Tuning a nanobody against a DUF465 domain-containing protein

The starting design was a nanobody with all three of its binding loops resting against a helical face of its target, a DUF465 domain-containing protein.

Starting nanobody: EVQLVESGGGLVQPGGSLTLSCAASGSISRFYRLAWYRQAPGKKRELVAEITLRGFTKYMDSVKGRFTISRDNAKNSVYLQMNSLRAEDTAVYYCAAIQYGSSDDEEVHWGQGTLVTVSS

Target, possibly one domain of the full protein: MNDYINRYQRQYKNALKTYEKLEKVKAEIDFKLKSNPVCSHLHKDLRTVNLDIKITLNEIEHIESHIHQHES

Folding the sequences together gives this model.
């Protein structure tokens, strides 16, 4: 029991840290795009970060449903 | 650094309703857990309700079905709808925002509190 919950809690913490890192990278790209709105490299980077954010948020949702299923 | 300001407390009769609000000075989208706590005189601070990043909620048993927590990331706000209030709900209510810091420890940010008094 405790090993099951601890495993999901570790996965949760790691996914949250990944999400926060990706959001920081996205914010930097968005800031740079204000000065260079047509830069193809920045738009490519933005698409990559947005995909990684979506994947990470889906993982977080899955983990949350496992951790909190008895409360929702 | 985020600051949390609670509002909406006041005097209400038993059976009444109140909506508490917690406004953040910055983005709340990074806080993986937002919560309301309360503390009655002479008692320990206790968790009332919490909501996760993806919207899962948890409530203390005595408030289930009466209270509803919600978050609005666009308005940087968290809410507690309190219905069917009872005298035992009288307390100072605190907003809390929880994130992981750079050292992997939880960092908890507290508001100053708002008083709710349920009395005839």
């Amino acid at each position: 029991m405790n090993d099951y919950i601890n495993r999901y809690q570790r996965q949760y913490k790691n996914a949250l840290k990944t999400y926060e890192k990706l959001e920081k990278v996205k914010a930097e790209i968005d800031f740079k795009l204000k000065s260079n709105p047509v830069c193809s490299h920045l738009h490519k980077d933005l698409r990559t970060v947005n995909l990684d954010i979506k994947i990470t948020l889906n993982e977080i949702e899955h983990i949350e449903s496992h951790i909190h299923q008895h409360e929702s | 650094e985020v600051q949390l300001v609670e509002s909406g407390g006041g005097l209400v009769q038993p059976g009444g309703s109140l909506t508490l609000s917690c406004a953040a000075s910055g983005s709340i989208s990074r806080f993986y857990r937002l919560a309301w706590y309360r503390q009655a005189p002479g008692k320990k601070r206790e968790l009332v309700a919490e909501i996760t990043l993806r919207g899962f909620t948890k409530y203390m048993d005595s408030v289930k079905g009466r209270f509803t927590i919600s978050r609005d990331n666009a308005k940087n706000s968290v809410y507690l709808q309190m219905n069917s209030l009872r005298a035992e709900d009288t307390a100072v209510y605190y907003c809390a925002a929880i994130q992981y810091g750079s050292s992997d420890d939880e960092e908890v940010h507290w508001g100053q509190g708002t008083l709710v008094t349920v009395s005839s």

Numbering runs sequentially along each chain, not by an antibody scheme. In CDR1, the nanobody's Tyr32 lay against the target's Tyr12 and Leu16. In CDR2, Thr52, Leu53, Arg54 and Phe56 gathered around the target's Glu64. In CDR3, Tyr100 and Asp104 faced a more basic patch, formed by the target's Lys13, Leu16 and Lys17.

Each round mutated the best nanobody so far, called the reference, and only a variant that beat it was carried forward. Nothing was measured at the bench: every structure and every effect was a computed prediction.

Round 1 tried Y32P, replacing the ring that rested on the target's Tyr12 and Leu16. The mutation was predicted to impair binding, and the nanobody could not be placed reliably. Proline offers less surface and restricts the backbone, which this version of the nanobody apparently could not accommodate.

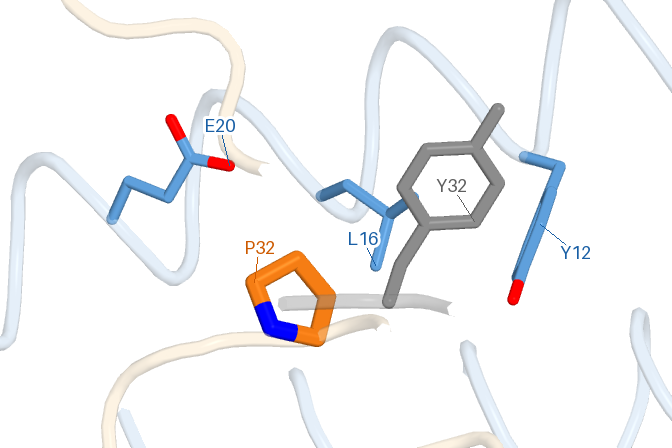
Y32P near target Tyr12, Leu16 and Glu20, with the old side chain gray, the new one orange and target residues blue. Throughout, dashed lines are the polar contacts of just the one model drawn; a bond that most other predictions lack is treated as absent in the text.

Round 2 paired R30S with Q99R. The nanobody's Arg30 had grazed the target's Glu20 and Glu23, while its Gln99 had no steady partner. The modelled interaction got stronger, and the pair entered the reference. Ser30 now sat against the target's Glu20, and Arg99 just reached it. A small residue may have fitted better at 30, with the new arginine keeping a positive charge nearby, but neither was tested alone.

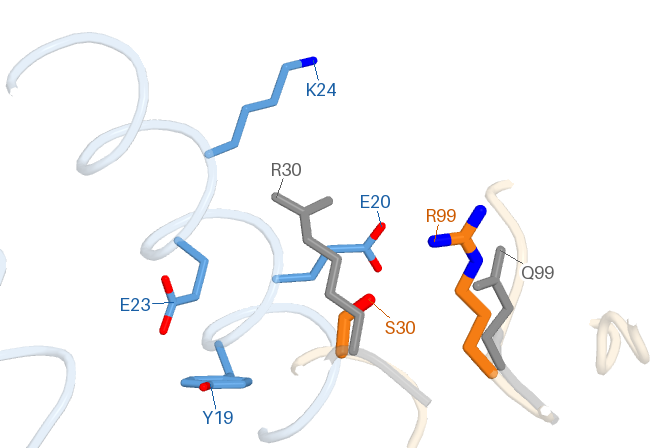
R30S and Q99R beside target Tyr19, Glu20, Glu23 and Lys24.

In round 3, F56Y added a hydroxyl to the ring lying across the target's Glu64, Ser65 and His68. It was predicted to be neutral, so phenylalanine stayed. Tyrosine covered the same residues with no new hydrogen bond, suggesting that the hydroxyl had little to do here.

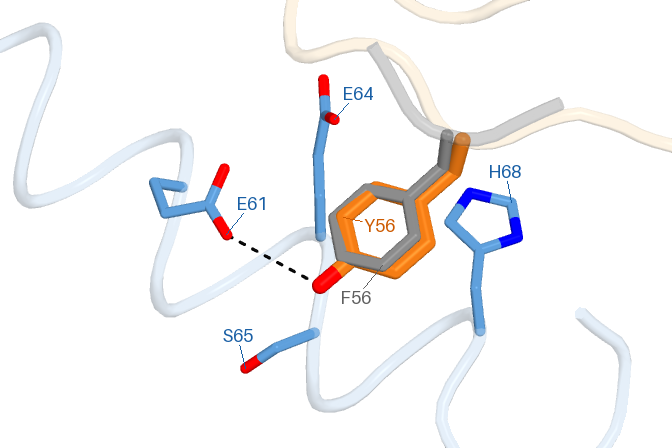
F56Y with target Glu61, Glu64, Ser65 and His68.

Round 4 combined S29N, S30N, F56H and D104Q. The two serines had touched the target's Tyr19 and Glu20 respectively, the phenylalanine had covered its Glu64, Ser65 and His68, and the aspartate had met its Lys13 and formed a salt bridge with Lys17. The variant came out level in the prediction and was set aside. Both asparagines made only glancing contact. His56 hydrogen-bonded to the target's Glu64, and Gln104 made a backbone hydrogen bond with its Lys13, but the salt bridges from nanobody positions 54 and 104 disappeared. Gains and losses may have cancelled.

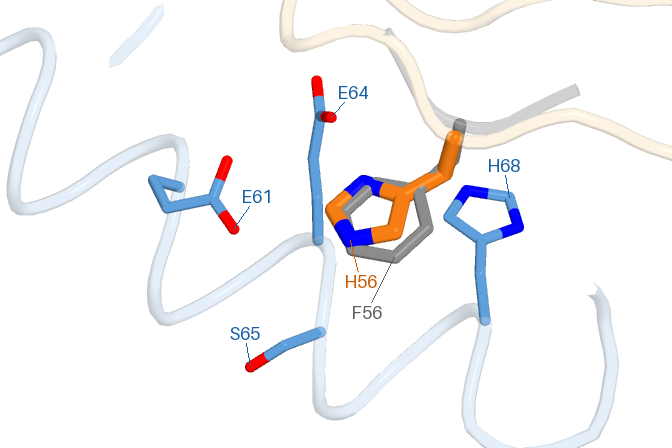
F56H among target Glu61, Glu64, Ser65 and His68.

Round 5 made S29K, at the serine resting on the target's Tyr19. This was predicted to be beneficial, and it joined the reference. The lysine only brushed the target's Tyr19 and Glu23, while the nanobody's Asp104 gained a salt bridge and a backbone hydrogen bond with target Lys13. Attraction to the acidic Glu23 is a plausible reason, although the direct contact was slight.

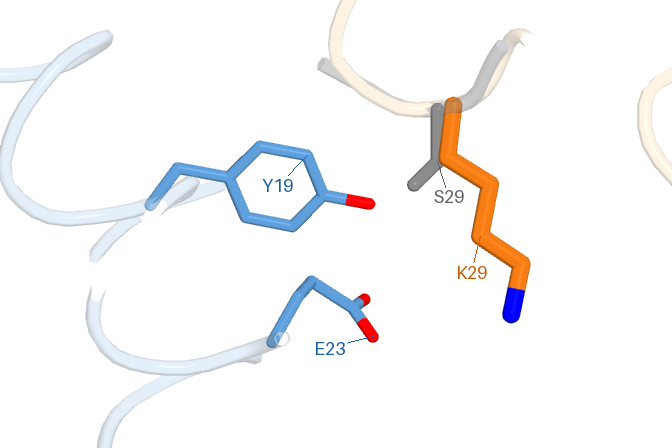
S29K next to target Tyr19 and Glu23.

Round 6 brought K29V and Y100I, changing that lysine and the tyrosine that lay on the target's Lys13 and Leu16. The modelled interaction got weaker. Val29 sat against the target's Glu23, and Ile100 against its Lys13, Leu16 and Lys17, so lost contact did not explain the result. Removing a positive charge beside a glutamate might, though the two mutations were not separated.

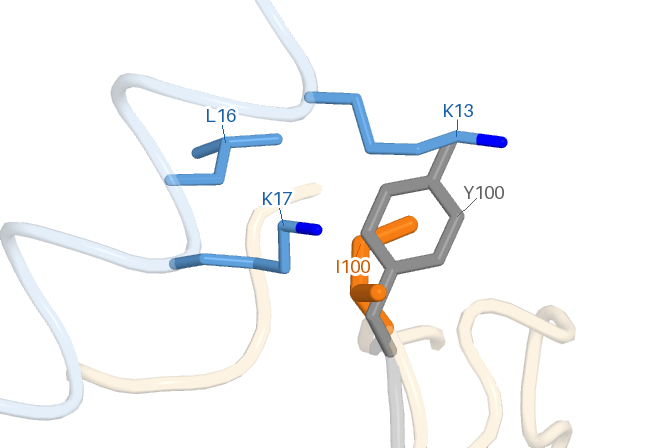
Y100I alongside target Lys13, Leu16 and Lys17.

Round 7 tested L53R with Y100F. The leucine had touched the target's Tyr19 and shared a backbone hydrogen bond with its Glu64, and the tyrosine had covered its Lys13 and Leu16. The pair was predicted to destabilize the complex severely, leaving no dependable structure to inspect. A charged arginine may have suited the leucine's partly hydrophobic surroundings poorly, but the lost hydroxyl could also have mattered.

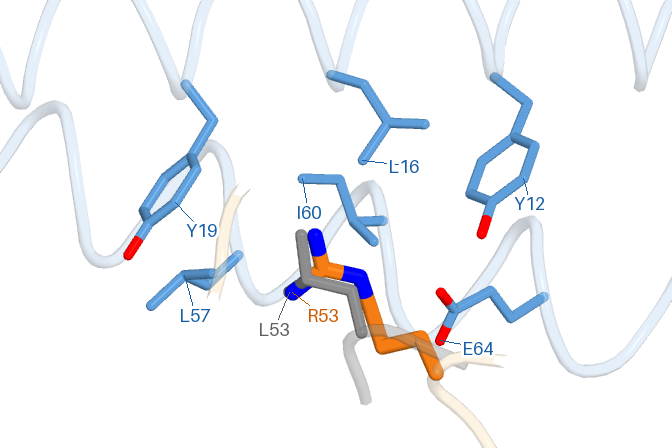
L53R amid target residues including Tyr19, Ile60 and Glu64.

In round 8 came K29Y and R54H. The lysine had skimmed the target's Tyr19 and Glu23. The arginine had stretched along the target's Leu57, Ile60, Glu61 and Glu64, with a salt bridge to Glu61 and a backbone hydrogen bond to Glu64. This variant came out far behind in the prediction, with no trustworthy placement. Histidine, shorter and mostly uncharged, probably could not do the arginine's work, and the charge at 29 was gone too.

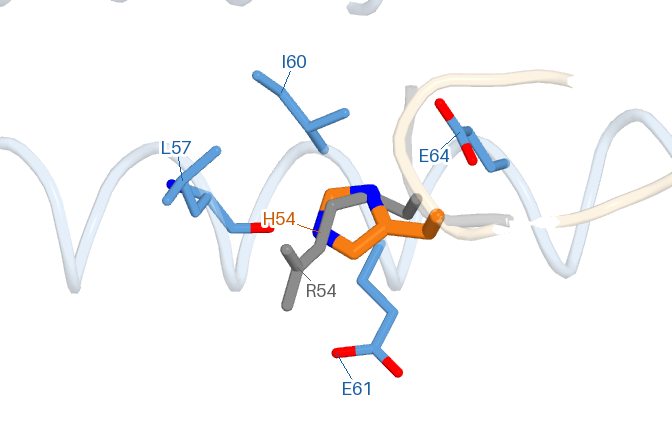
R54H with target Leu57, Ile60, Glu61 and Glu64.

Round 9 exchanged two rings through F56S and Y100D. The first had lain on the target's Glu64, Ser65 and His68, the second on its Lys13 and Leu16. The change was predicted to be strongly deleterious, and no clear binding arrangement emerged. Small polar residues presumably gave up too much packing surface in two loops at once.

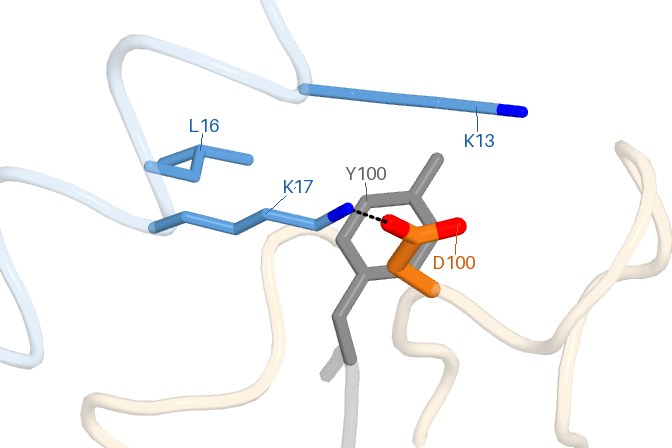
Y100D near target Lys13, Leu16 and Lys17.

Round 10 introduced Y32P, T52R, Y100I and S102D. The nanobody's Tyr32 had rested on target Tyr12 and Leu16, and its Tyr100 on target Lys13 and Leu16. The threonine had hydrogen-bonded to the target's Glu64 and touched its His68, while the serine had no lasting contact. Together they were predicted to improve binding, and all four entered the reference.

The new Arg52 lay against the target's Glu64, hydrogen-bonded to its Tyr12 and formed a salt bridge with its Glu71. Pro32 kept contact with target Leu16, Ile100 kept target Lys13, and Asp102 grazed target Lys17. The nanobody's Arg99 also gained a salt bridge to target Glu20. Proline had been unfavorable alone, so its new neighbors in the design either outweighed or removed its cost. The long reach of Arg52 is an appealing explanation, but it was not isolated.

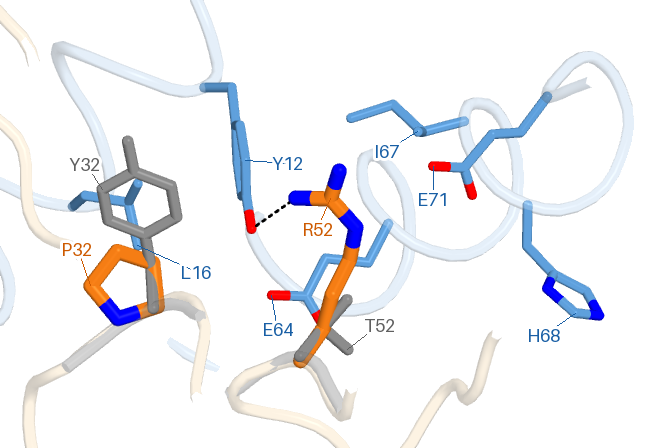
T52R and Y32P with target residues including Tyr12, Leu16, Glu64 and Glu71.

Round 11 tried K29V alone. By now the lysine lay against the target's Glu23 and formed a salt bridge with it. The modelled interaction became much weaker, and the nanobody's position grew uncertain. Valine cannot pair with an acid, so this supported the idea that the charge at 29 mattered.

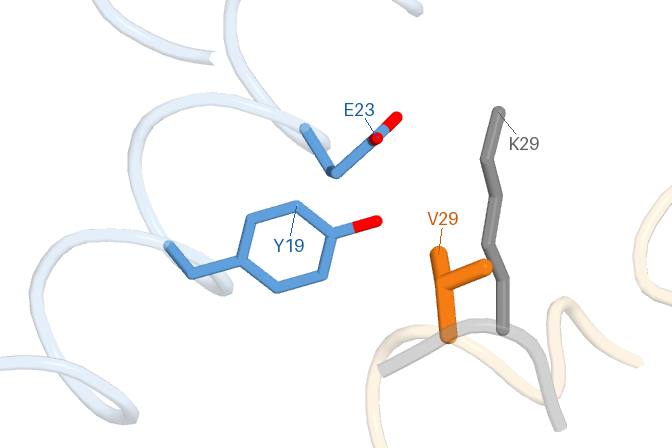
K29V beside target Tyr19 and Glu23.

Round 12 made G101S, at a glycine in faint contact with the target's Lys17. The prediction hardly moved, and glycine stayed. Serine touched the same lysine just as lightly, apparently adding nothing useful.

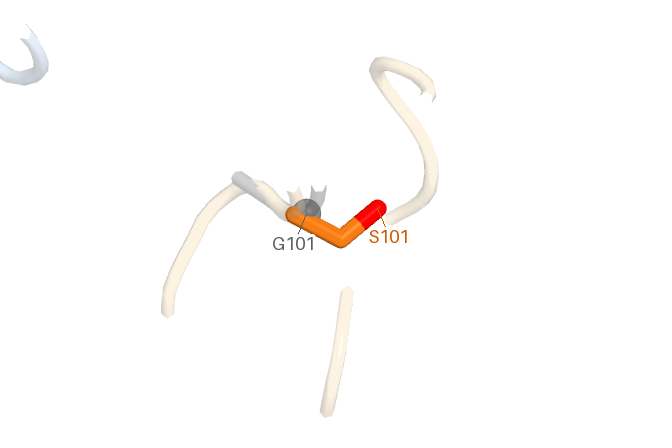
G101S, with no target residue close enough to be drawn.

In round 13, R54Y replaced the arginine that ran along the target's Leu57, Ile60 and Glu64 and paired with its Glu61. This single mutation was predicted to impair binding badly, and it gave no reliable complex. Bulk alone was evidently not enough. The site seemed to favor arginine's flexible stem, which can lie over hydrophobic residues, together with its positive tip.

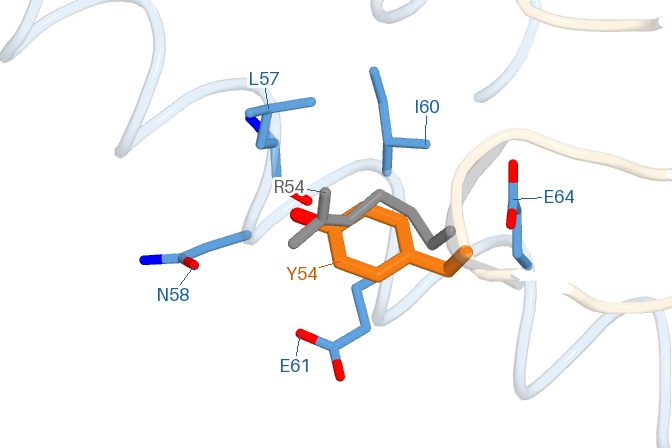
R54Y among target Leu57, Asn58, Ile60, Glu61 and Glu64.

Round 14 combined E50R, R54Y, I100Q and D102W. The nanobody's Glu50 had sat near the like-charged target Glu71, and its Arg54 had bridged to target Glu61. The isoleucine had touched the target's Lys13, and the aspartate had skimmed its Lys17. The set fell far behind in the prediction and could not be positioned with confidence. R54Y alone had been similarly costly, so little could be learned about the other three.

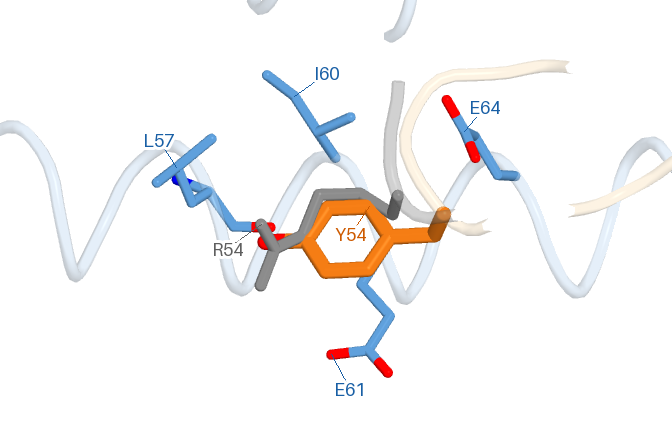
R54Y near target Leu57, Ile60, Glu61 and Glu64.

Round 15 tested L53H, T57A, R99H and D104W. The leucine had contacted the target's Tyr19, Ile60 and Glu64, and the threonine had brushed its His68. The arginine and aspartate had formed salt bridges with the target's Glu20 and Lys17 respectively. A large destabilization was predicted, with no credible binding geometry. Losing a hydrophobic side chain and two charge pairs could account for it, though their shares were unknown.

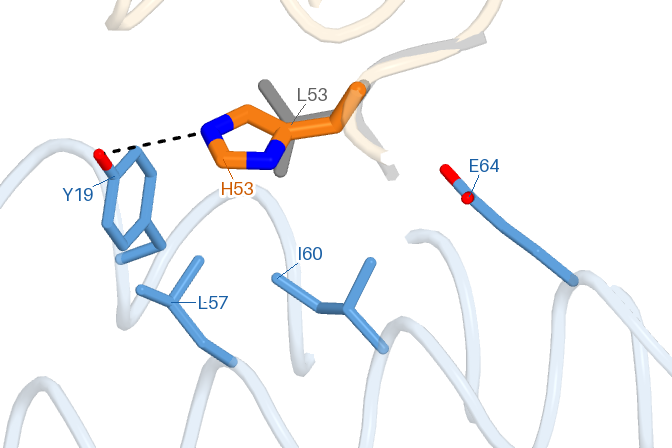
L53H with target Tyr19, Leu57, Ile60 and Glu64.

Round 16 paired F56Y with I98T. The phenylalanine by now touched the target's Glu61 as well as its Glu64, Ser65 and His68, and the isoleucine had no stable contact. The pair came out ahead in the prediction and became the reference. Tyr56 kept that packing and hydrogen-bonded to target Glu61. Thr98 made no steady contact, but nearby Ile100 gained packing on target Leu16, and Asp102 a backbone hydrogen bond with target Lys17. Unlike in round 3, the hydroxyl had a partner, which may have helped, but Thr98 could equally have adjusted CDR3.

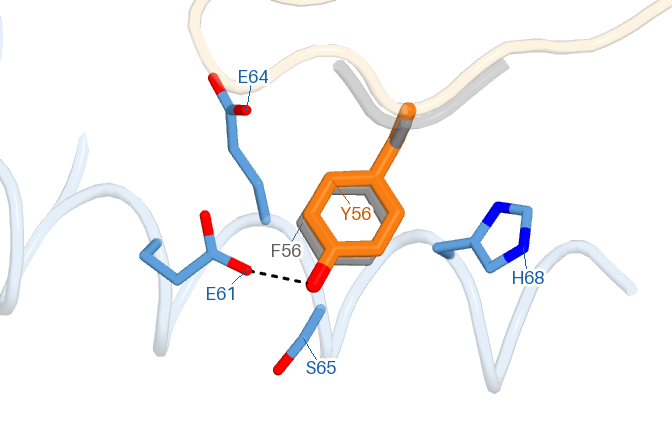
F56Y beside target Glu61, Glu64, Ser65 and His68.

Round 17 brought K29Y, S30I, T57S and I100S. On the target, the lysine had paired with Glu23, the serine had touched Tyr19 and Glu20, the threonine had grazed His68, and the isoleucine had covered Lys13, Leu16 and Lys17. The combination was predicted to be highly deleterious. Tyr29 lay on target Tyr19 and Glu23 without a salt bridge, and Ile30 kept only target Glu20. Ser57 behaved like the threonine, while Ser100 scarcely reached target Lys13. The lost charge at 29 and lost packing at 100 were the likeliest causes.

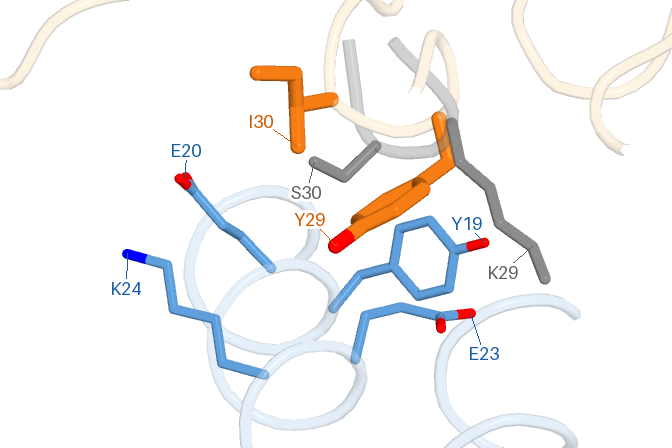
K29Y and S30I near target Tyr19, Glu20, Glu23 and Lys24.

Round 18 made R52G and Y56R. The arginine had linked the target's Tyr12, Glu64 and Glu71, and the tyrosine had spanned its Glu61, Glu64, Ser65 and His68. The modelled interaction weakened sharply. Gly52 held no steady contact, and Arg56 touched only target His68, with a hydrogen bond. The nanobody's Leu53 also lost its backbone hydrogen bond to target Glu64, suggesting that CDR2 had loosened more widely.

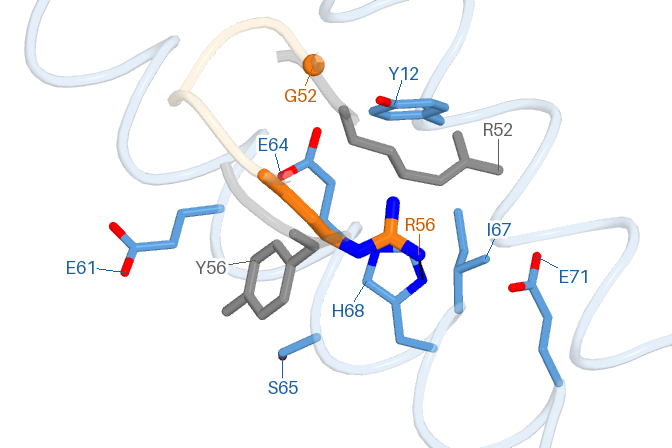
Y56R and R52G with target residues including Tyr12, Glu61, Glu64, His68 and Glu71.

Round 19 tried R99H and D104Y. The arginine had bridged to the target's Glu20 while sitting near its like-charged Lys24. The aspartate had bridged to the target's Lys17 and made a backbone hydrogen bond with its Lys13. The pair was predicted to be neutral and was not kept. His99 hydrogen-bonded to target Glu20, while Tyr104 retained the backbone bond and lay over target Lys13, Asn14 and Lys17. The nanobody's Asp102 took over the salt bridge to Lys17, so the new contacts probably made up for the old.

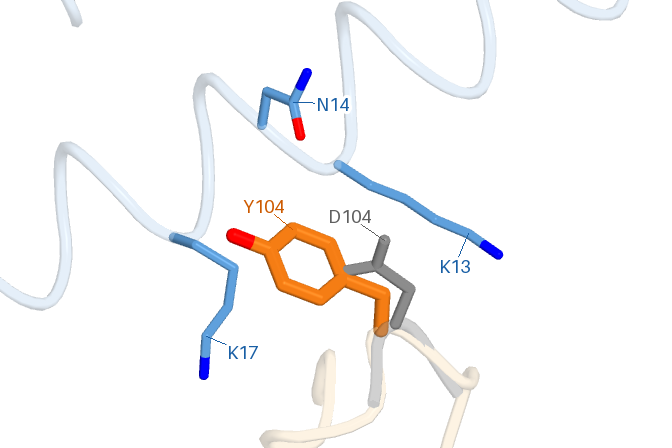
D104Y alongside target Lys13, Asn14 and Lys17.

The best design was therefore the reference from round 16, carrying S29K, R30S, Y32P, T52R, F56Y, I98T, Q99R, Y100I and S102D. It came out far ahead of the start in the prediction, with a confidently modelled interface.

Final nanobody: EVQLVESGGGLVQPGGSLTLSCAASGSIKSFPRLAWYRQAPGKKRELVAEIRLRGYTKYMDSVKGRFTISRDNAKNSVYLQMNSLRAEDTAVYYCAATRIGDSDDEEVHWGQGTLVTVSS

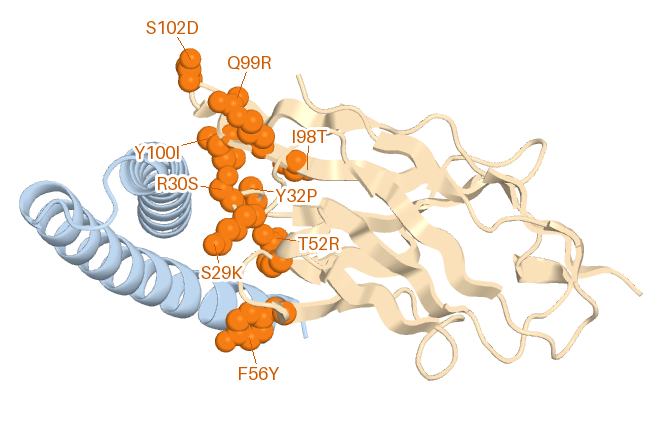
The whole final complex, with the target pale blue, the nanobody pale orange and side chains that differ from the start as orange spheres.

Taken together, the predictions favored long, positive side chains facing the target's glutamates: nanobody Lys29 at Glu23, Arg52 at Glu71, Arg54 at Glu61 and Arg99 at Glu20. The evidence was clearest for Lys29 and Arg54, which were tested singly. Around these charges, the favored binder had leucine at 53, an aromatic ring at 56, a small serine at 30, and a substantial hydrophobic side chain at 100 to cover the target's Leu16 and neighboring lysines. An acid at 102 or 104 complemented the target's Lys17, though positions 99 and 104 tolerated change when other contacts took over.

The predictions argued against valine at 29 and a ring at 54. They also disfavored combinations that put arginine or histidine at 53, stripped the side chain from 52, gave up the ring at 56 or placed serine, aspartate or glutamine at 100. Proline at 32 and tyrosine at 56 came out ahead only in company, so each is best judged together with the loops around it.